Designing a helical minibinder against the RecR Toprim domain

The chemical problem at this site is to cover exposed nonpolar side chains while satisfying the charges around them. The target, the Toprim domain of recombination protein RecR from Dichelobacter nodosus, presents prolines, leucines and two aromatic rings beside a glycine-containing loop, several carboxylates and a lysine.

Target sequence: QQICVVETPADVIAIEQATDYRGLFFVLMGHIAPLDGMGPEALGMDILDDRLANEAISELVLATNATLEGETTAYFLAELAAKHGIQATRLAYGVP

Starting binder, 64 residues: MSEKEELREELEEQANALEDLFERILEWLAKRDDEEEFEKRAEKFREFFEGRKEALKERMEELQ

The two are predicted to dock like this:
């Protein structure tokens, strides 16, 4: 089972239109943002961490934006996946 | 000019904010990971944030 992590609900629609991904989504409603004090606890990372520990997830697809904040968030998510022995794949997609 | 000084100050604030964020991430990791995983993850995040600070330093040098 796969979980695709995105920053916003609009990103879900964009991924569904641009790819043939058919797994689950986790919507952060944001990104890790140093100046805004947005750390992992504000983005529901406790919930995601628990899901990765308790559900049969084989892959975490990282679809945060290609920005400094989105890449920082993707790095955090990749380390979270590695903690659970879950493969992390950075999704490359074009901006519409 | 004051526009370049404002951007430089913003980049310095970003560098300081990255350090604060790193500390918050360490705190989160300590709650979620045992000691061995914590040390492993903490080192990876330290390297990542040092790289981000170097990128900001490079941008500030380009504003001269």
């Amino acid at each position: 089972q796969q979980i695709c992590v995105v920053e916003t609900p609009a990103d879900v629609i964009a991924i569904e239109q641009a790819t043939d991904y058919r797994g689950l989504f986790f919507v952060l409603m944001g990104h890790i943002a140093p100046l805004d004090g947005m750390g992992p606890e504000a983005l529901g990372m406790d919930i995601l961490d628990d899901r990765l520990a308790n559900e049969a997830i084989s892959e975490l697809v990282l679809a945060t934006n290609a920005t400094l904040e989105g890449e920082t968030t993707a790095y955090f998510l990749a380390e979270l996946a590695a903690k659970h022995g879950i493969q992390a794949t950075r999704l490359a997609y074009g901006v519409p | 000019m004051s526009e370049k000084e404002e951007l430089r100050e913003e980049l310095e604030e970003q560098a300081n904010a990255l350090e604060d964020l790193f500390e918050r991430i360490l705190e989160w990791l300590a709650k979620r990971d045992d000691e061995e995983e914590f040390e492993k993850r903490a080192e990876k995040f330290r390297e990542f944030f040092e790289g981000r600070k170097e990128a900001l330093k490079e941008r500030m040098e380009e504003l001269q």

All structures and changes in binding described here are computed, and none is measured.

The binder meets the site with two helices. On the first, Leu21 rests against target Ile32 and Pro34, and Trp28 lies among target Pro40, Met45, Phe76 and Leu80. The second runs along the target helix bearing Thr72, Tyr75 and Glu79. Each mutant is compared with the baseline, the best design so far. Edited residues always belong to the binder, and their contact partners to the target.

1. The first mutant combines D20Q, R24M and K44R. On the first helix, Asp20 has no steady contact and Arg24 hydrogen-bonds to the backbone of target Gly37; on the second, Lys44 touches Tyr75 and Glu79. Predicted affinity increases, and all three edits enter the baseline. Gln20 and Met24 now lie against Pro34, Met24 also reaches Gly39, and Arg44 adds a salt bridge to Glu79. Covering the proline and pairing the acid may both help, but their effects cannot be separated.

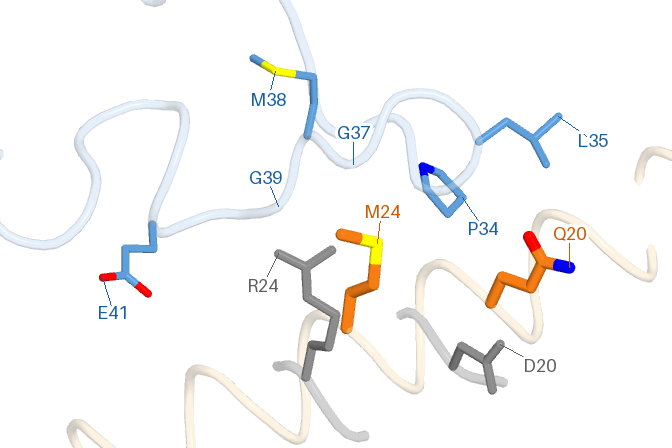
R24M and D20Q near target Pro34, Gly37 and Gly39, with old side chains gray, new ones orange and target residues blue. These views use one predicted model apiece and draw its polar contacts as dashes; the description keeps to bonds found in a majority of the models.

2. Next come Q20E, W28L and R32K. Gln20 touches target Pro34, Trp28 spans the patch around Phe76 and hydrogen-bonds to Asp46, and Arg32 pairs with Asp49 and Asp50. The mutant ranks far lower, and the model cannot place it reliably. Losing the indole is a plausible cause, since leucine is smaller and its side chain donates no hydrogen bond.

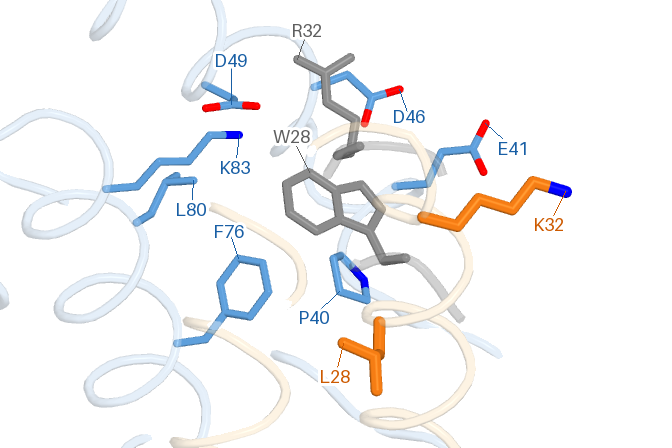
W28L and R32K laid onto the baseline pose, near target Asp46, Asp49 and Phe76.

3. L18I, R44V and F45I alter a leucine touching target Leu68, the arginine paired with Glu79, and a ring lying against Tyr75, Phe76 and Glu79. The predicted effect is strongly negative, with no dependable pose. Valine cannot keep the salt bridge, and three β-branched residues may also weaken the helices.

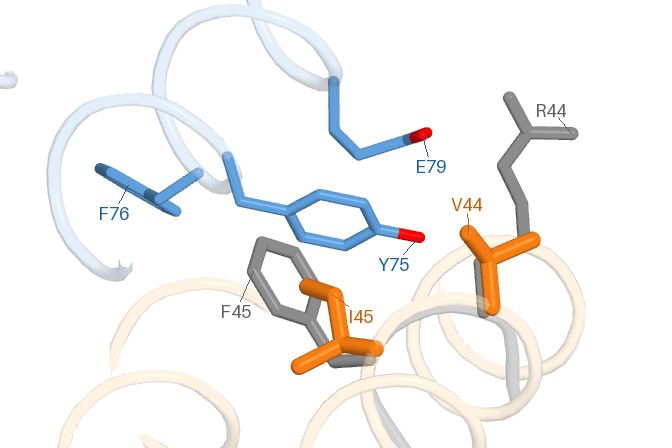
R44V and F45I beside target Tyr75, Phe76 and Glu79.

4. This mutant carries A17V, D33S and F48I. Ala17 grazes target Pro34, Asp33 in the binder's loop pairs with Lys83, and Phe48 covers Thr72 and Tyr75. By the model, it is much less likely to bind. Its placement is uncertain, but removing both a charge pair and an aromatic face could explain the drop.

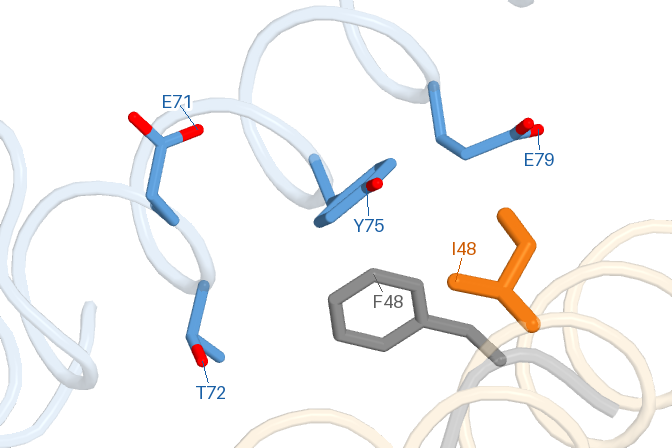
F48I beside target Thr72 and Tyr75.

5. W28S, R44E and F48Y change the indole over target Phe76, the arginine at Glu79 and the ring against Thr72 and Tyr75. The set is predicted to be severely damaging, and no clear pose emerges. Serine probably leaves the nonpolar patch uncovered, while Glu44 would face a like charge.

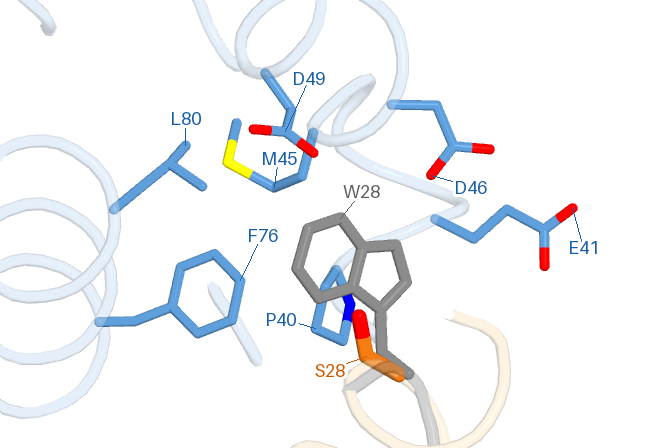
W28S laid onto the baseline pose, among target Pro40, Met45, Asp46 and Phe76.

6. Q20V, D33W and F45M replace the glutamine on target Pro34, the aspartate paired with Lys83 and the phenylalanine against Tyr75, Phe76 and Glu79. Predicted affinity decreases. Val20 and Met45 keep the same partners, whereas Trp33 leans on Leu80 and Lys83 without a salt bridge. Added nonpolar contact may not repay the lost charge pair, though no edit is isolated.

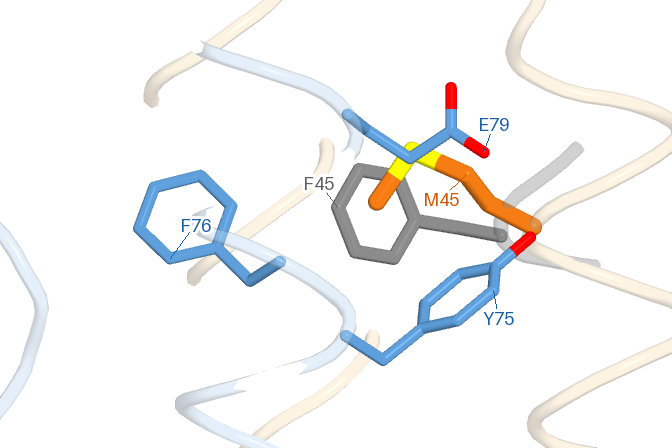
F45M beside target Tyr75, Phe76 and Glu79.

7. F45M now appears with A17T and F48Y. Ala17 only brushes target Pro34, while Phe45 and Phe48 share Tyr75 and reach Phe76 and Thr72, respectively. The mutant ranks higher and becomes the baseline. Thr17 meets Leu68, and binder Arg41 gains a salt bridge to Glu79. Met45 and Tyr48 keep Tyr75 but let go of Phe76 and Thr72. The new contacts may outweigh these losses. Since F45M occurs in both this mutant and the previous one, its own effect remains unclear.

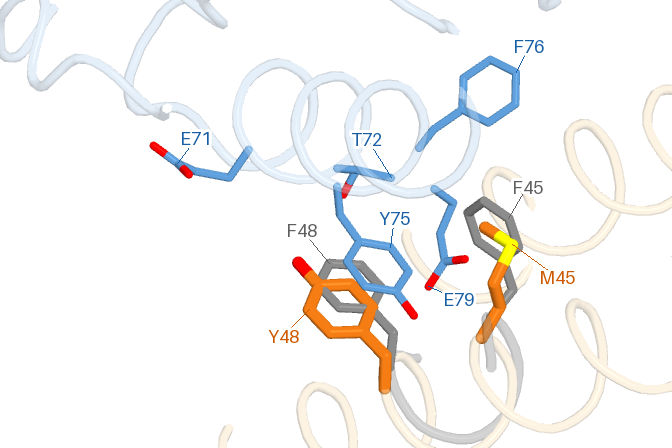
F45M and F48Y along target Thr72, Tyr75, Phe76 and Glu79.

8. The edits are I25W, D33E and F49S. Ile25 sits against target Ile32 and Phe76, Asp33 pairs with Lys83, and Phe49 touches Thr72. The predicted effect is negative. Trp25 additionally reaches Pro40, Met45 and Thr73, and Glu33 preserves the salt bridge, but Ser49 has no lasting contact. Losing the phenyl ring, or crowding at position 25, may cost more than the extra contacts return.

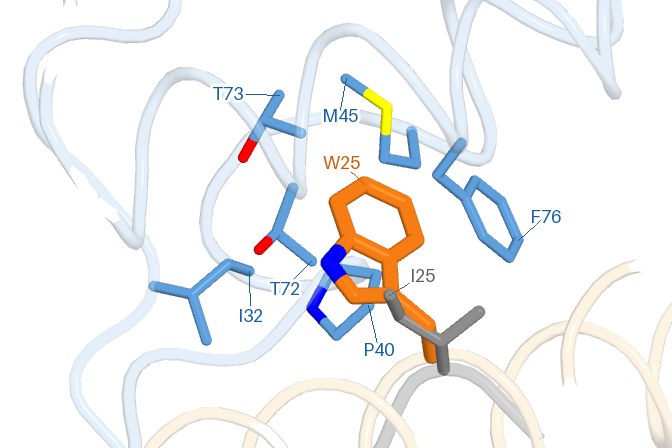
I25W among target Ile32, Pro40, Met45 and Phe76.

9. M24L accompanies the reversion Y48F. Met24 lies across target Pro34 and Gly39, and Tyr48 against Tyr75. This mutant ranks lower. Phe48 still touches Tyr75, but Leu24 retains only Pro34. Methionine's longer, unbranched chain may follow the target loop better, although the missing tyrosine hydroxyl could also matter.

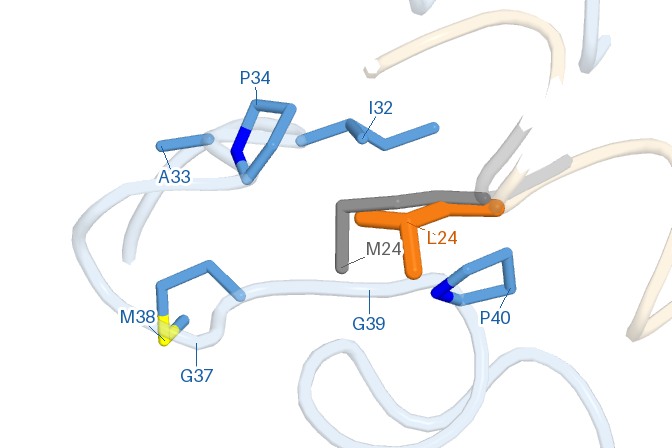
M24L beside target Pro34, Gly37, Met38 and Gly39.

10. R32Y, D33S and R44P act on residues that form salt bridges: Arg32 with target Asp49 and Asp50, Asp33 with Lys83, and Arg44 with Glu79. Predicted affinity decreases sharply, leaving no trustworthy pose. None of the replacements is charged, and proline, lacking a backbone NH, probably disrupts the second helix.

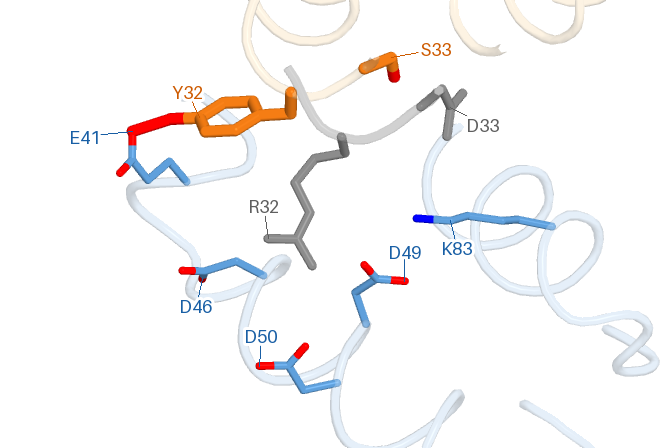
R32Y and D33S near target Asp49, Asp50 and Lys83.

11. Consider L21Y, E37K and R41M. Leu21 fits among target Ile32, Pro34 and Thr72, Glu37 has no steady partner, and Arg41 pairs with Glu79 while touching Lys83. The mutant is far less likely to bind, by the model, and its contacts are unresolved. Tyrosine may be too bulky at position 21, and methionine cannot pair with the acid.

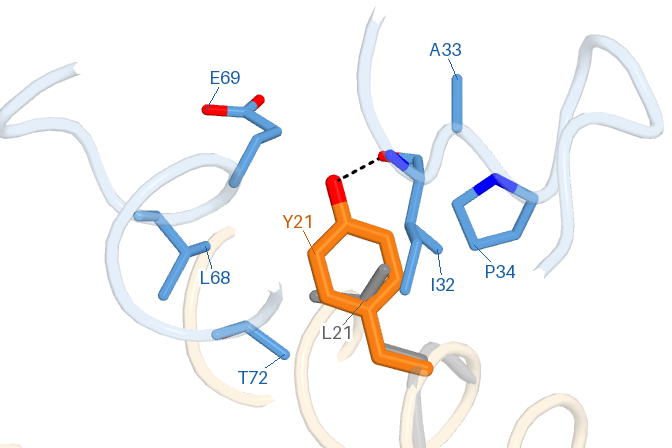
L21Y among target Ile32, Pro34, Leu68 and Thr72.

12. L21A and R32K revisit the leucine among target Ile32, Pro34 and Thr72, and the arginine that pairs with Asp49 and Asp50 close to positive Lys83. The pair is predicted to be advantageous and joins the baseline. Ala21 touches only Pro34, and Lys32 pairs with Asp46, clear of Lys83. Elsewhere, binder Thr17 gains Pro34, Met24 gains Met38, and Arg52 hydrogen-bonds to the Leu68 backbone. A smaller residue may let its neighbours settle closer, and reduced repulsion may contribute. R32K was also in mutant 2, which points suspicion toward the other edits there.

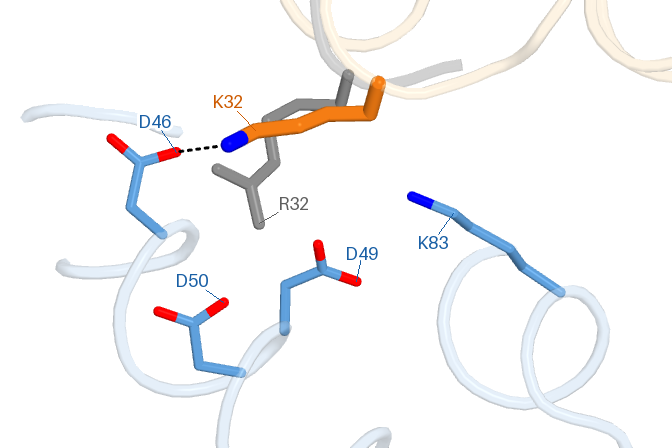
R32K near target Asp46, Asp49, Asp50 and Lys83.

13. This mutant combines L18P, M24I and F49L. Leu18 touches target Leu68, Met24 covers Pro34 and Gly37 through Gly39, and Phe49 meets Thr72 and Tyr75. It ranks much lower and cannot be positioned with confidence. Proline likely distorts the first helix, while the other replacements have less reach.

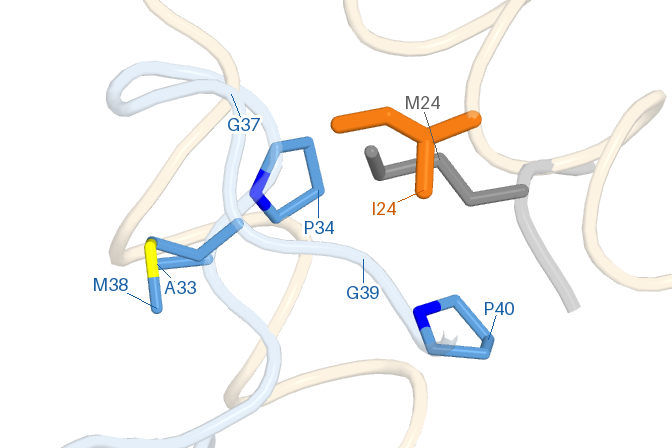
M24I laid onto the baseline pose, beside target Pro34, Met38 and Gly39.

14. Q14N and L29S both fall on the first helix, where Gln14 touches target Leu68 and Leu29 makes no steady target contact. The predicted effect is strongly negative, with no reliable pose. The contacts hardly explain so large a change. Leu29 may support the binder's own fold, and both new residues favor helices less.

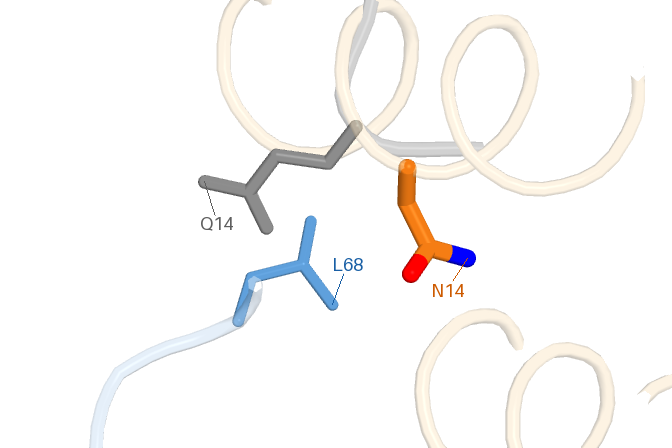
Q14N beside target Leu68.

15. Next are L18Y, W28A and R52V. Leu18 rests on target Leu68, Trp28 covers the Phe76 patch, and Arg52 hydrogen-bonds to Thr72 and the Leu68 backbone. The combination is predicted to be highly damaging, and its geometry is uncertain. Alanine and valine cannot supply the old side-chain hydrogen bonds, and the missing indole probably leaves a gap.

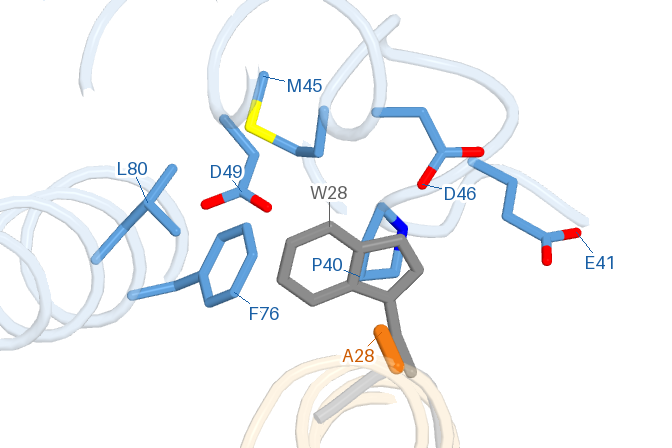
W28A laid onto the baseline pose, among target Pro40, Asp46, Phe76 and Leu80.

16. W28I and Y48L exchange aromatic residues for aliphatic ones. Trp28 links the target's Phe76 patch with Asp46, and Tyr48 lies on Tyr75. Predicted affinity decreases steeply, and the model finds no convincing placement. Hydrophobicity alone seems insufficient at one or both positions.

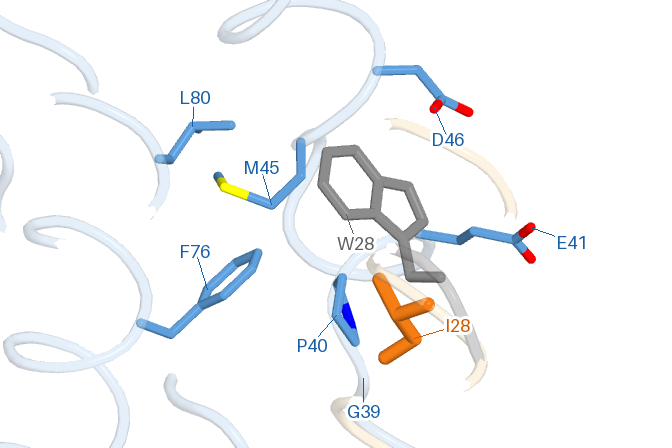
W28I laid onto the baseline pose, among target Pro40, Met45, Asp46 and Phe76.

The best design overall is mutant 12, carrying A17T, D20Q, L21A, R24M, R32K, K44R, F45M and F48Y. It ranks far higher than the start, and its interface is predicted with confidence.

Final sequence: MSEKEELREELEEQANTLEQAFEMILEWLAKKDDEEEFEKRAERMREYFEGRKEALKERMEELQ

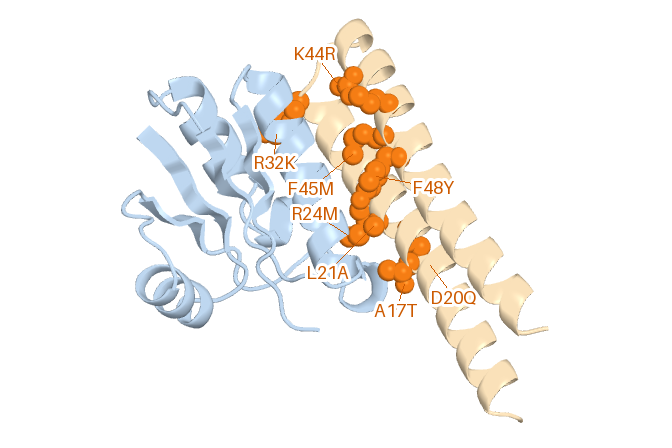
The final complex, with the target pale blue, the binder pale orange and side chains that differ from the start as orange spheres.

For this target, the predictions favor a binder with tryptophan at position 28, covering target Pro40, Met45, Phe76 and Leu80 while hydrogen-bonding to Asp46. Every mutant replacing it ranks far lower, though always with other edits present. Near target Pro34 and the adjoining loop, they favor a flexible methionine at 24 and a small residue at 21. Binder Gln14, Thr17 and Leu18 gather around target Leu68, while Met45 and aromatic rings at 48 and 49 cover target Tyr75.

Around this core, the predictions favor complementary polar groups: lysines at 31 and 32 for target Glu41 and Asp46, an acid at 33 for Lys83, arginines at 41 and 44 for Glu79, and a hydrogen-bond donor at 52. As far as combined edits can show, the changes to avoid are shrinking the aromatic contacts at 28, 48 and 49, adding bulk at 21, removing or reversing paired charges, and placing proline within either helix.